A binder for the archaeal UPF0215 protein HA364_00710 has to cover hydrophobic side chains on a helix and a neighbouring strand while accommodating the charged residues around them. Here the binder is a 65-residue miniprotein that meets the site with two helices. All structures and binding effects described are computed; none comes from experiment.

Target sequence: MKGQVRVLGIDDSPFEFGDRRSLVVGALVRIPSYLEAVMRTDVEVDGCDSTDRLVEMVMRSRYREQVKLVLVDGIALAGFNIIDVGSFHERTGIPVATVTRDEPDMAEIEAALRKHFDDWARRLSLVQRVPLRPLDTGHKPLQASVVGMDWDEFVQLVKATTVRGAVPEPVRIAHIVSAALVKGESRGRS

Starting binder: SEEAERKLREALNQLGDDLKEGIKELKRRKERGENVTDEDLDRLIDDNIKEYSRKVKRIREEDAQ

A model of the two together, with the target as the first chain:
């Protein structure tokens, strides 16, 4: 894998970002682990704006043509704000993948959606469009899905961005950055 | 190697700590009446990204020897 390939890792903050918004960070990483830029947006906790906000963030970026793959930690941001990966790929032209550490319990997901959301059927349909497959990283397998890229190419790219454990660096870096930005902003007055 | 992986993890944690502390300092400057802008935040982030990336490059080059 050539050192000119860039992966945009997406993760949301583990902490709520005022007015029921969650900070979302994109970490642009040149393989294997060279962070080159950070993108930022926010999404509504349990909302339905994650796809639109991610598309907007990427498409307004001066780096958009350099992004080989968007790699998201999970199918959803900020609780149950489900990403429409097909729509994202269609609107940006950029391959998009999701990774999770554990195979989701679809019965539990459906039950939670039905309990909390009037539009549960739409959200469930978006989750069901993400056919997760085991992804062998040499550690505990991830569960992953990709749209717009061949599976074997995707596997090689993930391996090229994984340094320690199962978590790819773009996602790990996005997590660290998002947490730091929220904690720095919150604790500045303490 | 295991040592390189440890150093990479430490560098990433340091990036997080440096960003957090830098943001707190920007807030203190603003509270003192200094003109702190979005450009100052972007510069803080960019500078810390560059420092982190230099550390990663060094660690990987040393591991490849």
């Amino acid at each position: 894998m050539k050192g000119q390939v860039r992966v945009l890792g997406i993760d949301d903050s583990p902490f709520e970002f005022g007015d029921r918004r969650s900070l979302v960070v994109g970490a642009l990483v040149r393989i294997p682990s060279y962070l080159e830029a950070v993108m930022r947006t926010d999404v509504e906790v349990d909302g339905c704006d994650s796809t639109d906000r991610l598309v907007e963030m990427v498409m307004r970026s001066r780096y958009r043509e350099q992004v080989k793959l968007v790699l998201v930690d999970g199918i959803a941001l900020a609780g149950f704000n489900i990403i429409d990966v097909g729509s994202f790929h269609e609107r940006t032209g950029i391959p998009v993948a999701t990774v999770t550490r554990d195979e989701p319990d679809m019965a539990e997901i459906e039950a939670a959606l039905r309990k909390h959301f009037d539009d549960w059927a739409r959200r469930l349909s978006l989750v069901q469009r993400v056919p997760l497959r085991p992804l062998d990283t040499g550690h505990k397998p991830l569960q992953a899905s990709v749209v717009g890229m061949d599976w074997d190419e995707f596997v090689q790219l993930v391996k090229a961005t994984t340094v320690r454990g199962a978590v790819p660096e773009p996602v790990r870096i996005a997590h660290i950055v998002s947490a730091a930005l929220v904690k720095g902003e919150s604790r500045g007055r303490s | 190697s295991e040592e390189a992986e440890r150093k990479l993890r430490e560098a990433l944690n340091q990036l997080g700590d440096d960003l957090k502390e830098g943001i707190k300092e920007l807030k203190r400057r603003k509270e003192r009446g200094e003109n702190v802008t979005d450009e100052d935040l972007d510069r803080l982030i960019d500078d810390n990204i560059k420092e982190y990336s230099r550390k990663v490059k060094r660690i990987r080059e040393e591991d490849a020897q």

Binder helix 1 runs along the target helix bearing Ile173, Ile176, Val177 and Leu181, while helix 2 follows the target from Pro32 to Arg40. Each variant is made from, and compared with, the best design so far, called the baseline.

G16F and K20S in helix 1, with L41E in helix 2, lower predicted affinity. Phe16 reaches target Ile176, Ala179, Ala180 and Lys183, where glycine made little contact, and Ser20 adds target Ala180. Glu41 replaces packing against target Arg40 with a salt bridge, but sits near the target's acidic Glu185. Repulsion or crowding may outweigh the added contacts.

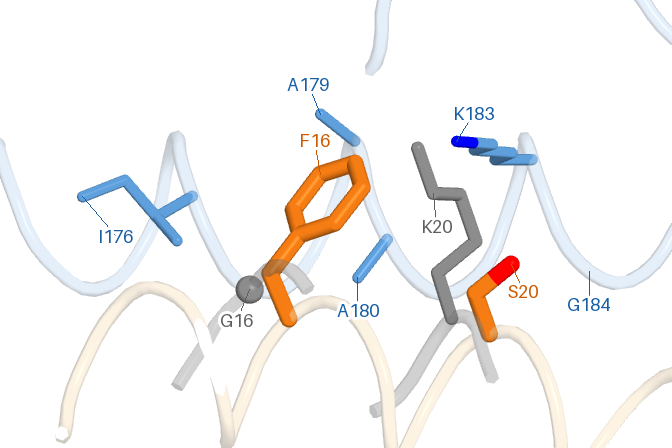
G16F and K20S beside target Ile176, Ala180 and Lys183, with old side chains gray, new ones orange and target residues blue. Only one of the repeated predictions is pictured each time, with dashes for its possible hydrogen bonds; only those that persist from model to model count as bonds in the text.

With E5H and R9I, early in helix 1, predicted affinity is lower. His5 lies against target Arg164 as glutamate did, but Ile9 gives up that residue, and binder Leu12 loses target Arg172. Removing Arg9 from among the target's arginines apparently does not make up for this.

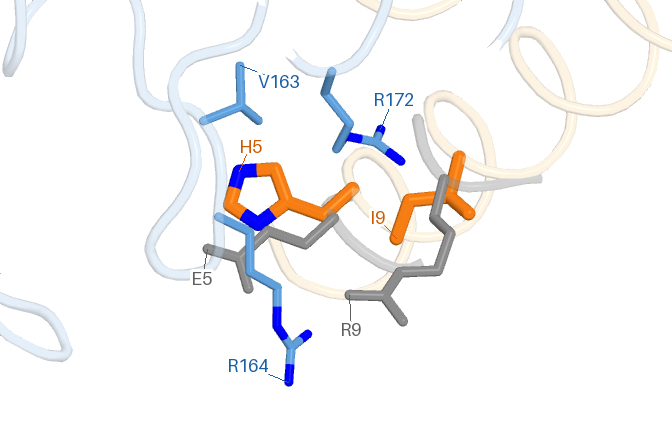
E5H and R9I near target Val163, Arg164 and Arg172.

L19Y, K20Y and K24W make predicted affinity much lower. The original helix 1 residues rest on target Val177, Lys183 and Arg187, respectively. Three aromatic rings may be too bulky here, but the variant has no reliable modelled placement to confirm it.

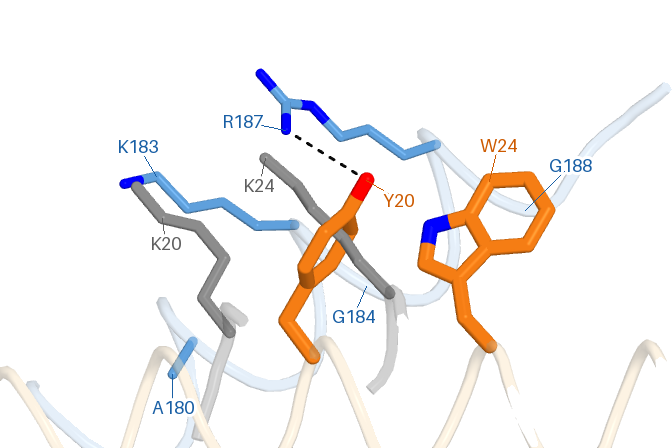
K20Y and K24W with target Ala180, Lys183 and Arg187.

Combining R6V, R9Y and L15P gives much lower predicted affinity. In the baseline, Arg6 and Arg9 lie by target Arg164, and Leu15 grazes target Leu35 and Val177. The new contacts are uncertain, but proline lacks a backbone amide hydrogen and plausibly disrupts helix 1.

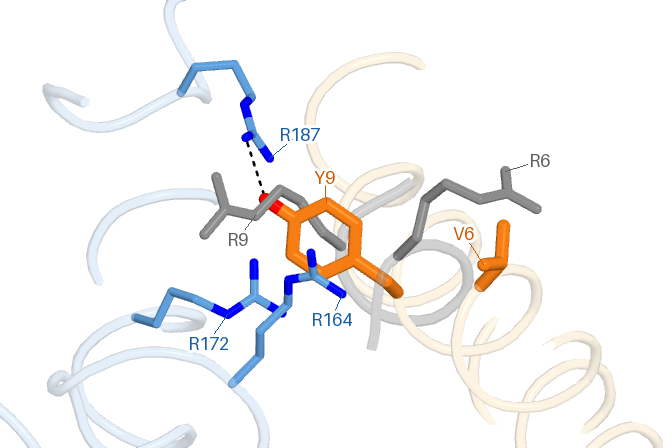
R9Y and R6V with target Arg164 and Arg172.

For L41R alone, predicted affinity is much higher, and this variant becomes the baseline. The helix 2 leucine leaned on target Arg40; arginine instead brings a like charge near it. Elsewhere, binder Lys20 gains target Ala180 and binder Ile49 loses target Glu36. These contacts do not explain the gain.

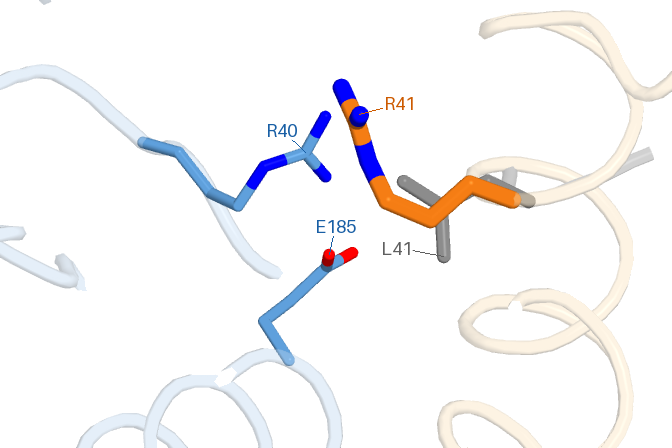
L41R beside target Arg40 and Glu185.

R9Y paired with R60V lowers predicted affinity. Tyr9 stays against target Arg172 but lacks the salt bridge that Arg9 now makes with target Glu169. Near the end of helix 2, Arg60 covered target Pro32 and Tyr34 and hydrogen-bonded to Ser33, whereas the short valine only brushes Tyr34. Either loss could matter.

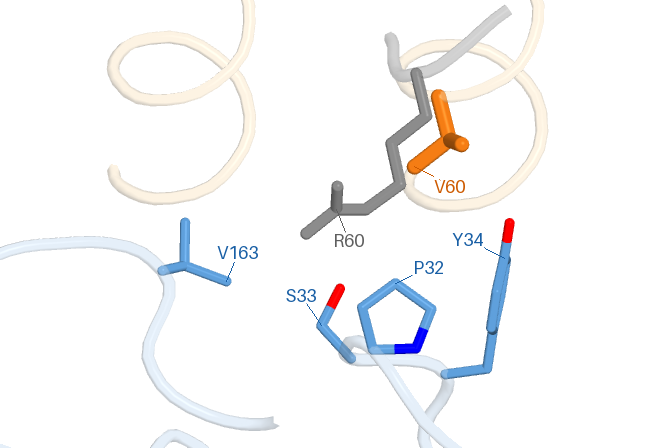
R60V near target Pro32, Ser33 and Tyr34.

After I23Y, R41E and I45Y, predicted affinity is much lower. Both isoleucines, one from each helix, touched target Leu181. The tyrosines instead meet target Arg40 and Val38, and Glu41 has no stable partner. The binder shifts and helix 1 loses target Arg172, Val177 and Lys183, suggesting that the rings do not fit the original arrangement.

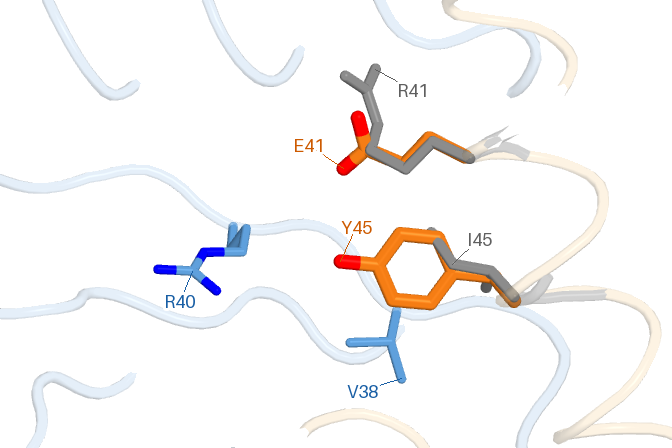
I45Y and R41E near target Val38 and Arg40, with the old binder laid onto the new pose.

The variant carrying K20F, K24Q and R60E has lower predicted affinity. Phe20 trades target Ala180 for Gly184, and Gln24 hydrogen-bonds to that glycine's backbone. Glu60 hardly reaches target Pro32, Ser33 and Tyr34, so a looser hold by helix 2 may contribute.

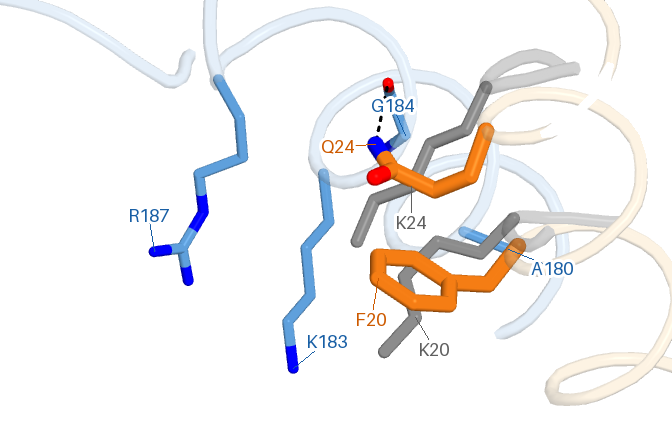
K20F and K24Q beside target Ala180, Lys183 and Gly184.

N13F, K20S and I23T, all in helix 1, leave predicted affinity much lower. Asn13 skimmed target Ile176, while Phe13 finds no lasting contact. As the binder shifts, Ser20 hydrogen-bonds to the backbone of target Gly184 and Glu185, and the more polar Thr23 loses target Leu181. The new hydrogen bonds may be poor compensation for hydrophobic packing.

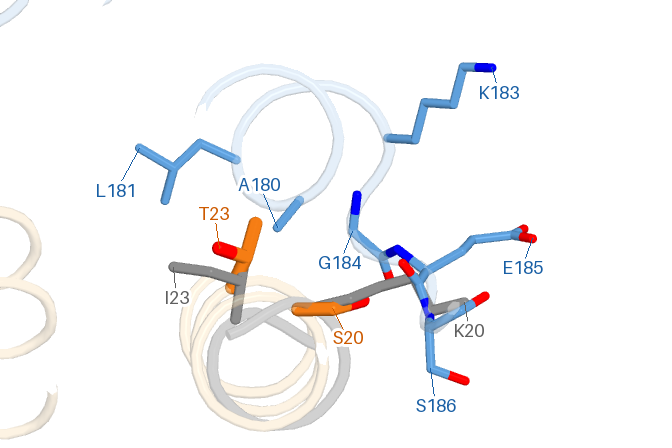
K20S and I23T along the target from Ala180 to Ser186.

Together, E5Q, I23V and R60E lower predicted affinity. Neutral Gln5 cannot keep the baseline's salt bridge to target Arg164, and Val23 falls short of target Leu181. Glu60 retains the hydrogen bond to target Ser33 but not the packing on either side. The cost cannot be assigned to one mutation.

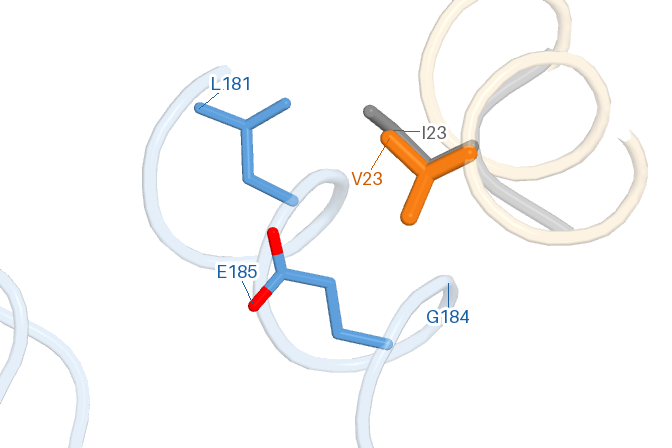
I23V beside target Leu181, Gly184 and Glu185.

With E2D, L12F and L15E in helix 1, predicted affinity is much lower. Glu2 was marginal, but Leu12 nestled among target Arg172, Ile173 and Ile176. No dependable pose emerges; phenylalanine may overfill that space, or Glu15 may put a charge too near the target's nonpolar Leu35 and Val177.

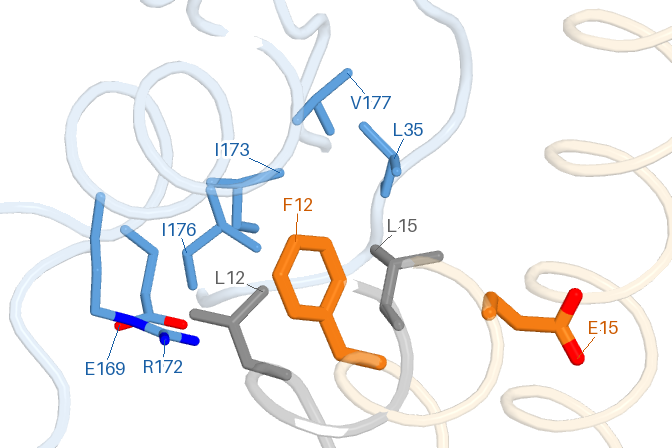
L12F and L15E with target Leu35, Ile173, Ile176 and Val177.

I23V and I49V leave predicted affinity about the same, so the baseline stands. Val23 keeps target Leu181, Gly184 and Glu185, while Val49, in helix 2, keeps target Leu35 and Val38. Each position seems able to spare a methyl group.

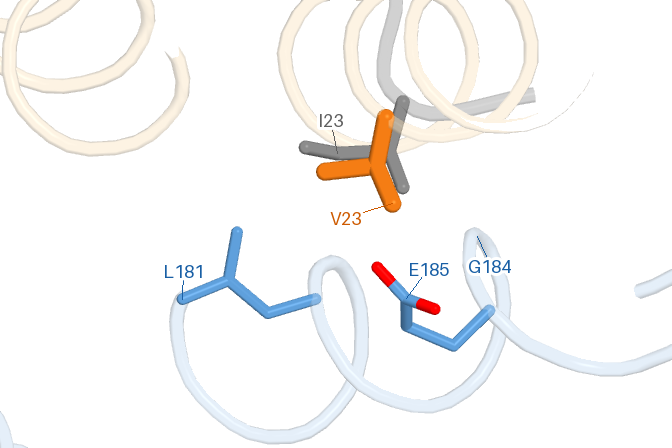
I23V with target Leu181, Gly184 and Glu185.

E2Q plus N13W makes predicted affinity much lower. The original residues only graze target Arg164 and Ile176, respectively, and neither replacement holds a contact. Binder Glu5 also loses its packing against target Arg164, but these modest changes do not account for so large a drop.

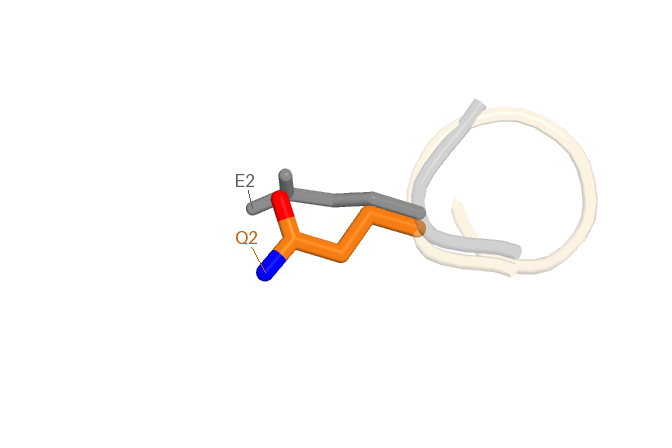
E2Q, with the old binder laid onto the new pose and no target residue close enough to draw.

R9D and K57T give higher predicted affinity, and both enter the baseline. Arg9 paired with target Glu169 but sat near the positive Arg172. Asp9 instead forms a salt bridge with target Arg164, which binder Glu5 relinquishes. In helix 2, Thr57 has only the glancing contact with target Tyr34 that lysine had. Better charge matching at position 9 is the likelier cause, though no variant isolates it.

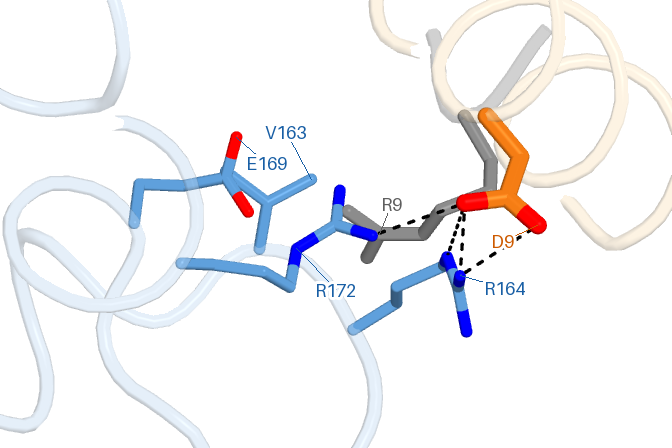
R9D among target Arg164, Glu169 and Arg172.

With E31D and I49V, predicted affinity is essentially unchanged, and neither is kept. Binder position 31, late in helix 1, has no consistent target contact with either acid. Val49 loses target Ala37 but retains Leu35 and Val38, again suggesting that the full isoleucine is unnecessary.

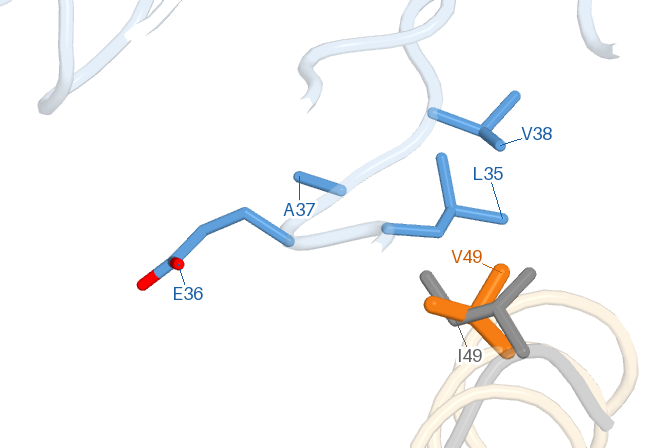
I49V beside target Leu35, Ala37 and Val38.

I23V, R41L and I49A yield higher predicted affinity and are carried forward. Val23 preserves the isoleucine's contacts. The restored Leu41 lies against target Arg40, removing a like-charge pairing but also a salt bridge that Arg41 had come to make with target Glu185. Ala49 touches only target Leu35, while binder Val56 and Arg60 regain target Tyr34 and Ser33, respectively. A smaller residue 49 may let helix 2 settle better. Since arginine earlier outranked leucine at position 41, the preference there may depend on the surrounding sequence, or the other mutations may mask a cost.

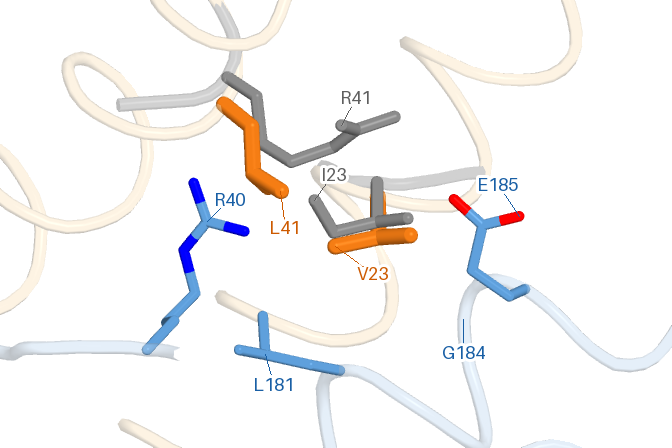
I23V and R41L near target Arg40, Leu181 and Glu185.

E5M has little effect on predicted affinity and is not retained. Methionine lies against target Arg164 just as glutamate does, so with Asp9 present, a charge at binder position 5 appears dispensable.

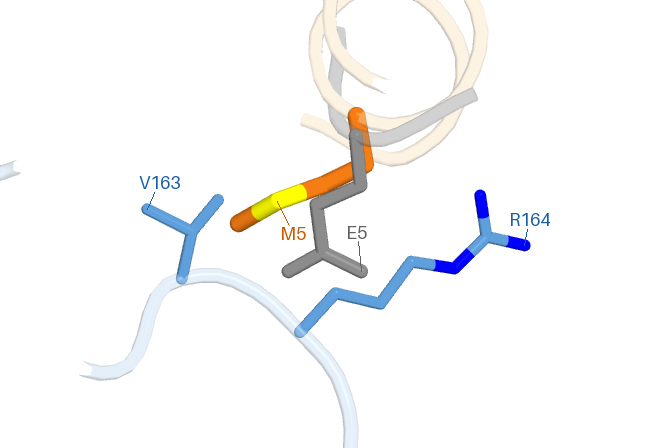
E5M beside target Val163 and Arg164.

The best design overall carries R9D, I23V, I49A and K57T. Its predicted affinity is much higher than the starting binder's, and its interface is modelled with confidence.

Final binder: SEEAERKLDEALNQLGDDLKEGVKELKRRKERGENVTDEDLDRLIDDNAKEYSRKVTRIREEDAQ

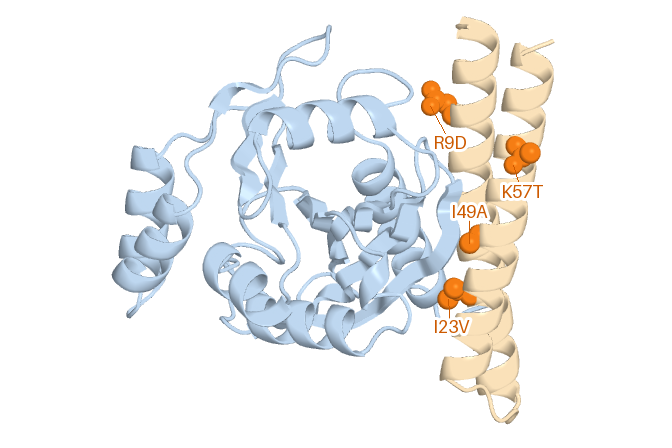
The final complex, with the target pale blue, the binder pale orange and side chains that differ from the start as orange spheres.

For this target, the predictions favor a core of moderately sized aliphatic side chains: binder Leu12 on target Ile173 and Ile176, Leu19 on target Val177, and Val23 and Ile45 on target Leu181. Binder Tyr52 spans target Leu35 and Ile173, and alanine suffices at nearby position 49.

Around that core, they favor acids facing arginines, with binder Asp9 bridging target Arg164 and Arg172 and binder Asp42 pairing with target Arg40. Long basic residues suit the edges: binder Lys20 by target Ala180 and Lys183, Lys27 at the backbone of target Glu185, and Arg60 at target Pro32 and Ser33. Binder position 41 can take leucine or arginine, depending on context.

The changes to avoid were all tested in combination, so individual blame is uncertain. The predictions disfavor aromatic substitutions along the contact face of helix 1 or at position 45, proline or glutamate at 15, glutamate at 41, and replacement of binder Lys20 or Arg60.